Interviewer: What is the target?

Designer: It is a cupin 2 conserved barrel domain-containing protein, or possibly one domain of it, and the binder is a nanobody. The structures and outcomes we discuss are all computed predictions, with no experimental measurement behind them.

Interviewer: The target sequence is MLIKKDKAKIVDKGAKKIRKYTSPGRKLEINHMILNGRTPEREGTFLCETKVHFMVFVIKGNGKMYVGDEIFEVSEGDCVDVPAGTKFAAEGYDFEYITAESPAWYSEQATIVDKDGNIVEK

The starting nanobody is DVQLVESGGGLVQPGGSLRLSCAASESIFRGYSMAWYRQGPGEQRELVAVIFVSGSTGYADSVKGRFTISRDNAKNMVYLLMSNLRPEDTAVYYCNRLRRDPWGQGTQVTVSS

The two are predicted to dock like this:
């Protein structure tokens, strides 16, 4: 099945713009991400996907990625693996990457945590 | 109780300089990246510059080398120093927390001979 660009779901808010391509049955999802700022936006906070495993493939520019307790400086062609339950943040300007997610993202599994892993908001 | 106030705009000749200021409430500013946007007549707002809490910065290609964003965390202030201004820089300039409501009224910059 073809998912055309103009039929993909768009999330365009704050620091990020996301074009989402969700497989039927929701077993896989690919996102095109454009980042101008930080995600999550508040310094010292991290996304924790409790059920979704994702990989990040950088397609344009440079960025910084916080993965667990490590900090990576990444650039075009680099790939980062983020298992479910691993805290994650990214920041950059004019920074683009693809995420591959399994399963497709859903809000009930996502949390925001601090550097110690304590839940700070949903 | 939440506000953003931009100031420092005006009329300037090509090649001139201006310094824009943004006063932000603590709840908008503290712990967040801040940015300057601009909007020309009939255009969408475009991102001009971003400054991270760390002090790291990013710039649109059209303003690199001419504009400098800075922040004063003690005063909850963001600044944009604009040098070597061109007619194409004419716009209303807004500071914001990365496209989040609310927006201020902006400050007009006009570059004209």

Where is the site?

Designer: It spans strands and loops in three stretches of the target: D12 to K16, N36 to R38 with nearby E41 to E43, and E91 to Y93. Numbering runs sequentially along each chain, without an antibody scheme.

Interviewer: The first trial is V50Y, in the nanobody's CDR2, where valine rests against the target's Y93. What happens?

Designer: It ranks lower than the start. The nanobody can no longer be placed reliably, so I can only suspect that the ring is too bulky here.

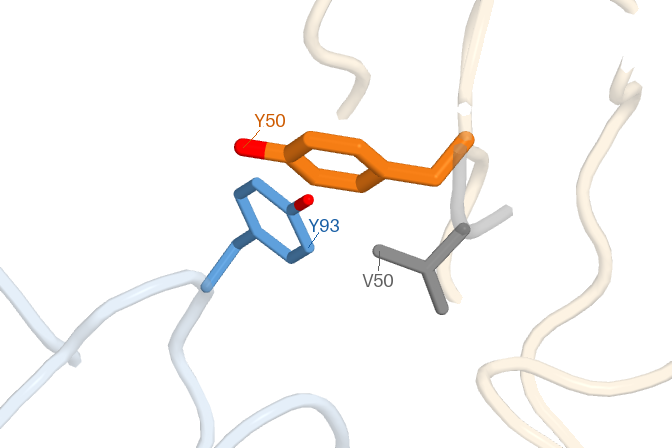
V50Y beside the target's Y93, with the old side chain gray, the new one orange and target residues blue. These views use one predicted model apiece and draw its polar contacts as dashes; the discussion ignores those that don't recur across predictions.

Interviewer: What about R100Q in CDR3? The arginine touches the target's G14 and forms a salt bridge with E41, but sits near the similarly charged K13.

Designer: The modelled interaction gets weaker, and the pose becomes uncertain. Losing the salt bridge probably costs more than relieving the repulsion gains.

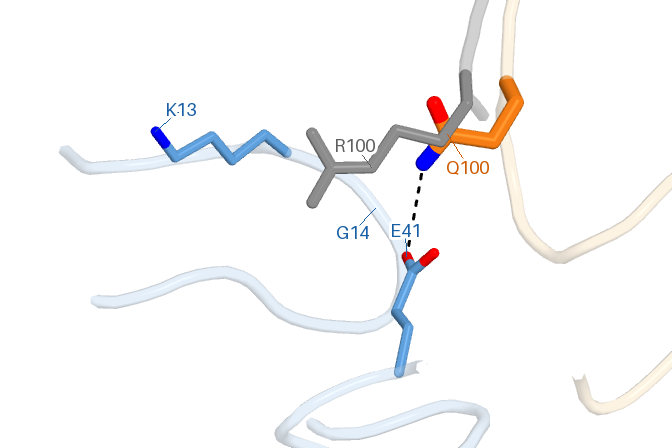
R100Q with the target's K13, G14 and E41.

Interviewer: Also in CDR3, L98 leans on the target's A15. How does L98S fare?

Designer: It ranks far higher and becomes the working design. Serine touches G14 and E41 as well as A15, although the binder's R99 stops packing against G14. A smaller side chain may let the loop settle closer.

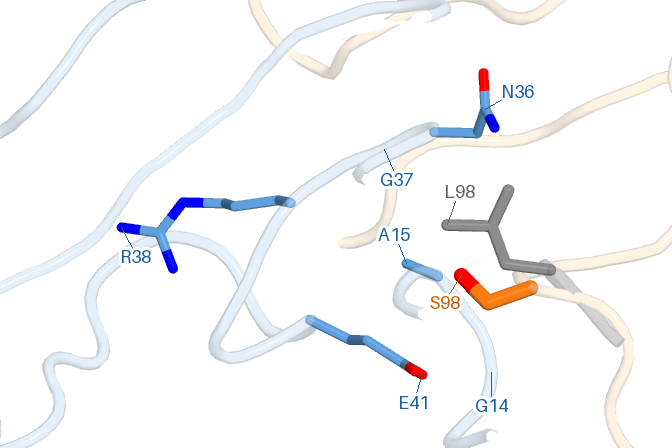
L98S with the target's G14, A15, N36, G37, R38 and E41.

Interviewer: G58, in CDR2, only grazes the target's Y93. What does G58E do?

Designer: It is predicted to be very harmful, and no dependable pose emerges. There may be no room for a side chain.

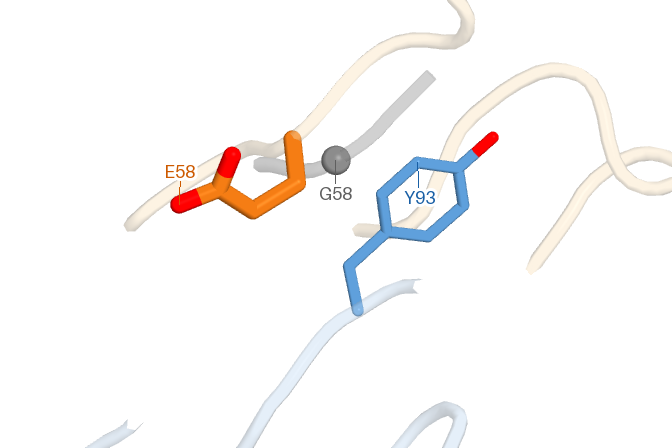
G58E beside the target's Y93.

Interviewer: And G58Y, giving that same glycine a ring?

Designer: This ranks far lower, again with uncertain placement. Since charged and aromatic replacements both suffer, I infer that glycine's small size or backbone flexibility matters.

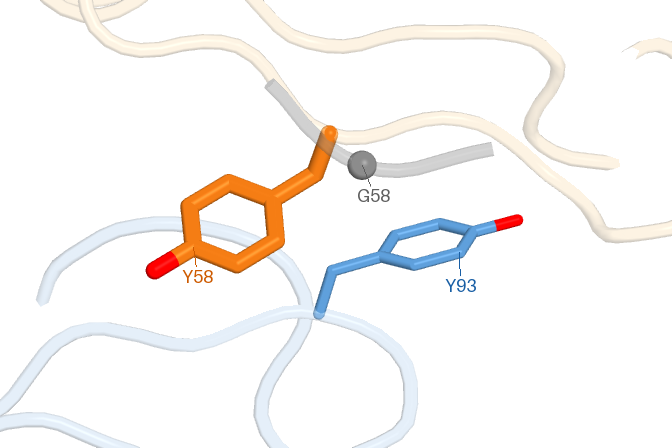
G58Y beside the target's Y93.

Interviewer: Its neighbor Y59 also just brushes the target's Y93. What comes of Y59I?

Designer: The modelled interaction gets stronger, so I59 joins the working design. Isoleucine still only brushes Y93, and the binder's S98 loses contact with E41. The contacts don't explain the gain.

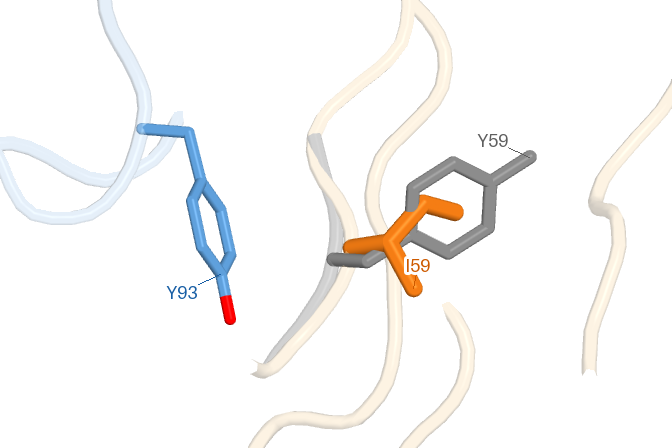
Y59I beside the target's Y93.

Interviewer: At this point R100 lies against the target's G14 and E41, keeping its salt bridge. What about R100Y?

Designer: It ranks far lower. Tyrosine touches K13 and G14, but the salt bridge is gone, as is the hydrogen bond from the binder's R99 to the G14 backbone. Together with glutamine, this suggests the position needs positive charge.

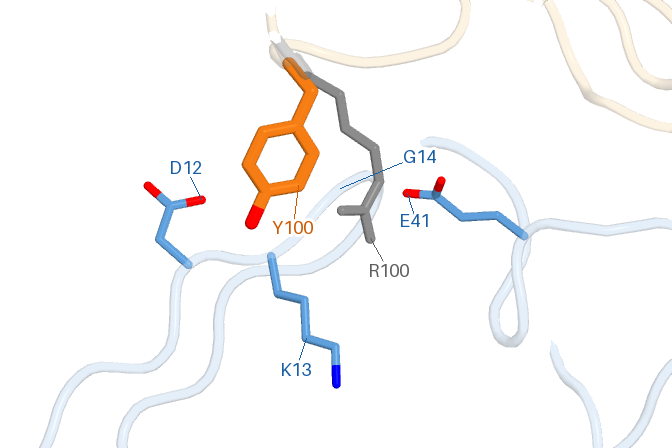
R100Y with the target's D12, K13, G14 and E41.

Interviewer: In CDR1, S33 makes faint contact with the target's R38. How does S33T compare?

Designer: It is predicted to be helpful and is carried forward. Threonine lightly touches G37 as well as R38, so its extra methyl may fill a small gap.

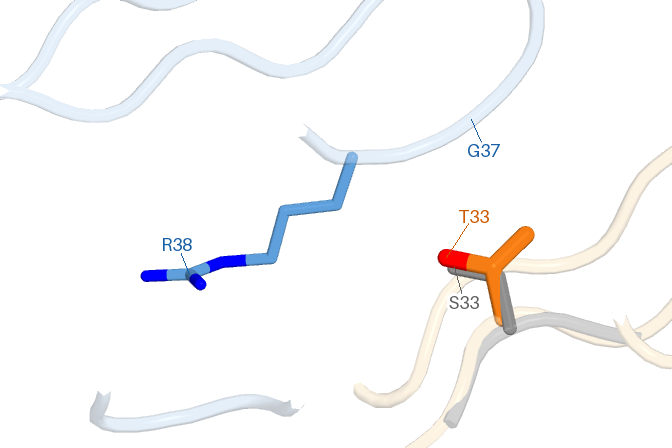
S33T with the target's G37 and R38.

Interviewer: V53 in CDR2 sits against the target's E43. What happens with V53A?

Designer: The design ranks lower. Alanine still reaches E43, but presumably covers less of it than branched valine does.

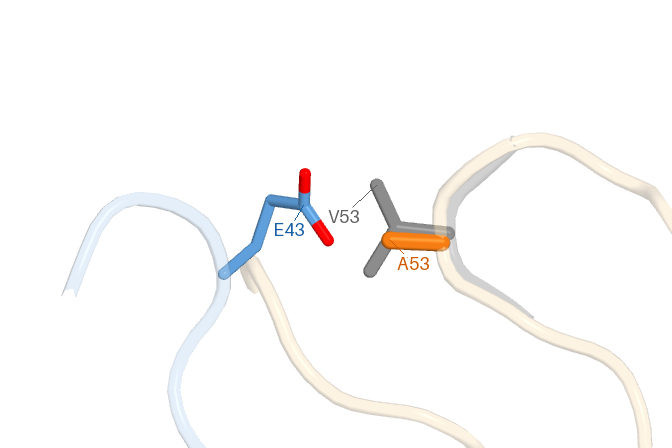
V53A beside the target's E43.

Interviewer: F52, next to it, lies across the target's G37, E91 and G92. What does F52T do?

Designer: The modelled interaction gets much weaker. Threonine hardly reaches E91, and the backbone hydrogen bond between the binder's R30 and the target's R42 disappears. Glycines leave backbone exposed, which probably suits a broad, flat ring.

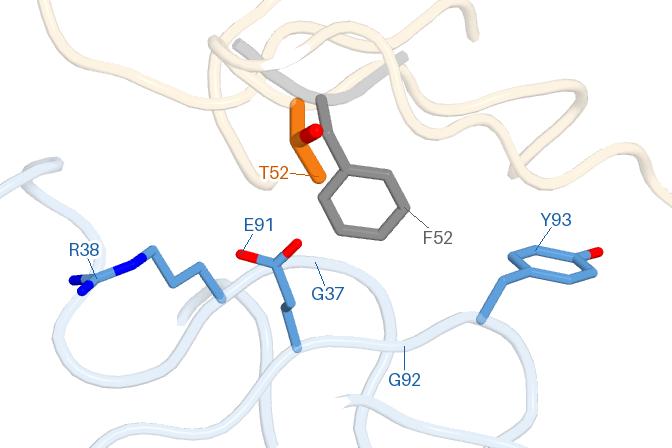
F52T with the target's G37, R38 and E91 to Y93.

Interviewer: And F52L, swapping that ring for an aliphatic side chain?

Designer: It ranks lower, though the drop is smaller than with threonine. Leucine holds on to E91 but misses both glycines, so it seems to replace only part of the ring's surface.

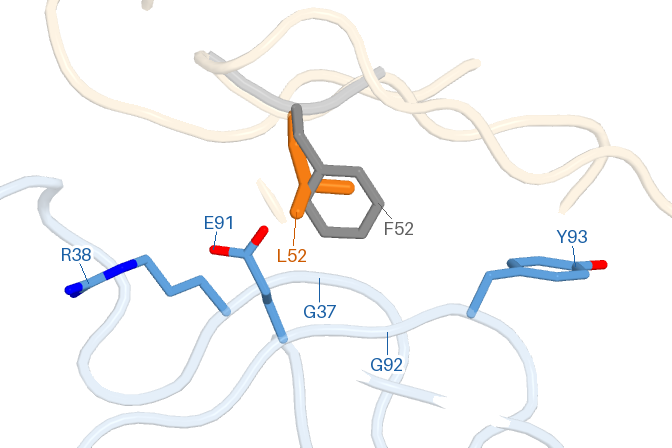
F52L with the target's G37, R38 and E91 to Y93.

Interviewer: What if V53N puts a polar group where valine meets the target's E43?

Designer: That is predicted to be harmful. Asparagine makes only glancing contact with E43. As with alanine, the likely cost is valine's snug fit.

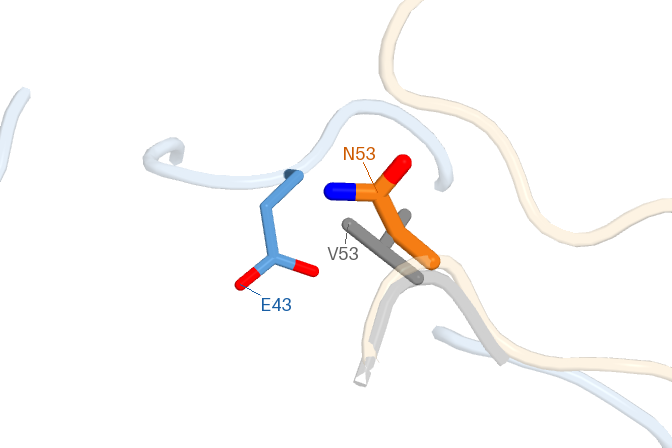
V53N beside the target's E43.

Interviewer: The working design has I59, at the edge of the target's Y93. What about I59S?

Designer: It ranks lower, so isoleucine stays. Residue 59 gains a backbone hydrogen bond to Y93, so the contacts don't account for the drop. An added hydrogen bond doesn't guarantee a better design.

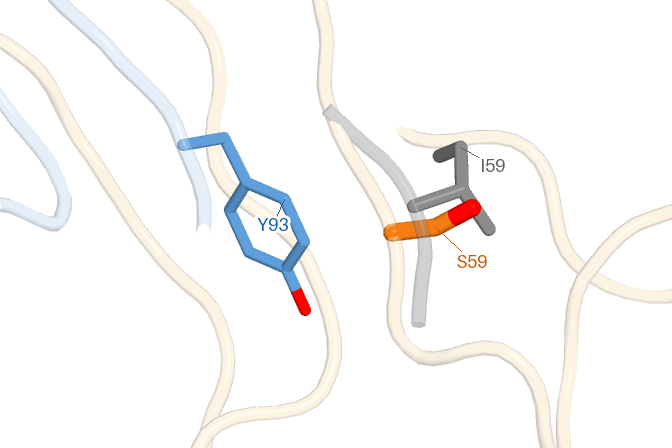
I59S beside the target's Y93.

Interviewer: F52G removes the side chain covering the target's G37, E91 and G92. What follows?

Designer: The modelled interaction gets far weaker. Glycine keeps no consistent contact, and the binder also loses R30's hydrogen bond to R42 and S98's contact with A15. The ring may help seat the other loops.

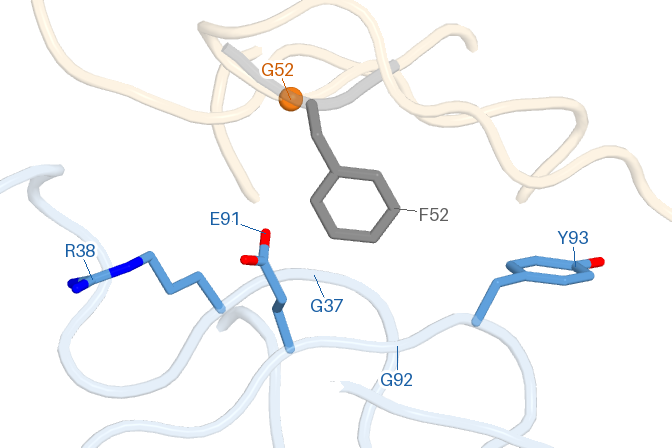
F52G with the target's G37, R38 and E91 to Y93.

Interviewer: How about G31E/T33P/F52L/V53T? Beforehand, G31 in CDR1 shares a backbone hydrogen bond with the target's E43, T33 skims G37 and R38, F52 covers G37, E91 and G92, and V53 touches E43.

Designer: The combination ranks far lower. Yet E31 keeps the backbone bond and adds a salt bridge to R42, P33 meets G37, L52 touches G37 and E91, and T53 hydrogen-bonds to E43. The binder's R30 loses its bond to R42. Proline or the loss of glycine might strain CDR1, and F52L ranks lower alone, but I can't apportion the blame.

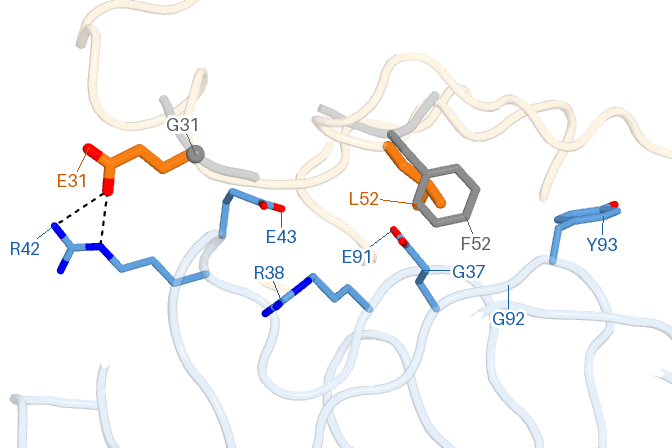
F52L and G31E, from the combined trial, with the target's G37, R38, R42, E43 and E91 to Y93.

Interviewer: What does F52H do to that phenylalanine's patch on the target's G37, E91 and G92?

Designer: It is predicted to be harmful, though less so than threonine or glycine. Histidine touches the same residues, so contacts alone don't explain it. Perhaps its smaller, more polar ring is less suited to burial.

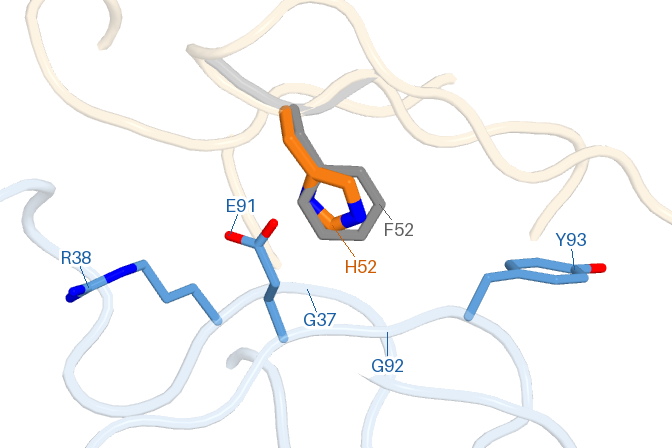
F52H with the target's G37, R38 and E91 to Y93.

Interviewer: And R30K/V50Q/F52L/V53A? Going in, R30 in CDR1 has its backbone bond to the target's R42, V50 rests on Y93, F52 spans G37, E91 and G92, and V53 meets E43.

Designer: This ranks higher and becomes the working design. Q50 lies against N36 and Y93 and hydrogen-bonds to the backbones of G37 and G92. K30 has no lasting contact, L52 touches E91, and A53 touches E43. F52L and V53A each rank lower alone, so glutamine may compensate by engaging the glycines that leucine leaves uncovered. Neither V50Q nor R30K is tried alone, however, so the gain belongs to the set.

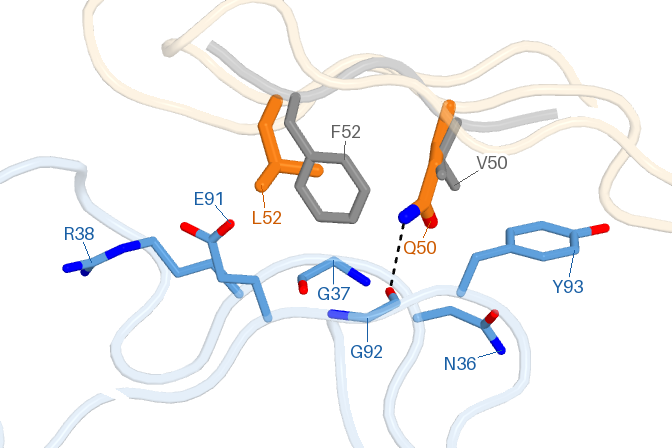
F52L and V50Q, from the combined trial, with the target's N36 to R38 and E91 to Y93.

Interviewer: Which design is best overall?

Designer: That last one, carrying R30K/S33T/V50Q/F52L/V53A/Y59I/L98S. It ranks far higher than the start, and its interface is predicted with confidence. Its sequence is DVQLVESGGGLVQPGGSLRLSCAASESIFKGYTMAWYRQGPGEQRELVAQILASGSTGIADSVKGRFTISRDNAKNMVYLLMSNLRPEDTAVYYCNRSRRDPWGQGTQVTVSS

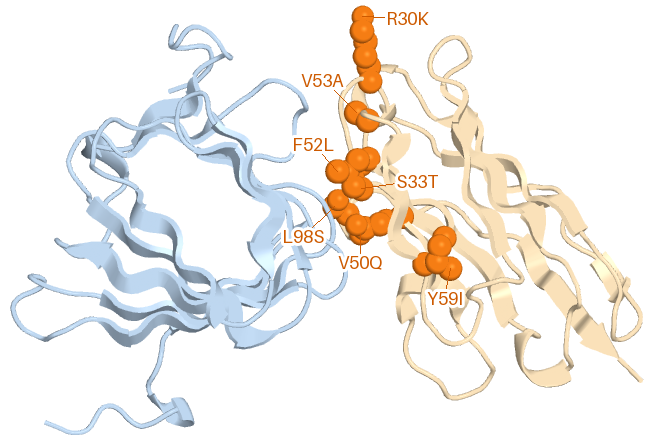
The final complex, with the target pale blue, the binder pale orange and side chains that differ from the start as orange spheres.

Interviewer: So what does this target want from a binder?

Designer: In CDR3, the predictions favor small serine at 98, against the target's G14 and A15, and arginine at 100, paired with E41. R99 pairs with D12, though it is never varied.

In CDR1, the favored design has G31 bonded to the E43 backbone, Y32 against E41 and R42, and threonine at 33 beside G37. In the framework, L47 rests on N36 and Y93, and the A60 backbone bonds to Y93. Of these, only position 33 is varied alone.

In CDR2, the predictions favor glycine at 58, isoleucine at 59, and something to engage the target's G37 and G92. That can be phenylalanine at 52, best partnered by valine at 53, or glutamine at 50 within the final combination, alongside L52 and A53.

They argue against tyrosine at 50, glutamate or tyrosine at 58, losing the charge at 100, and shrinking 52 or 53 in isolation.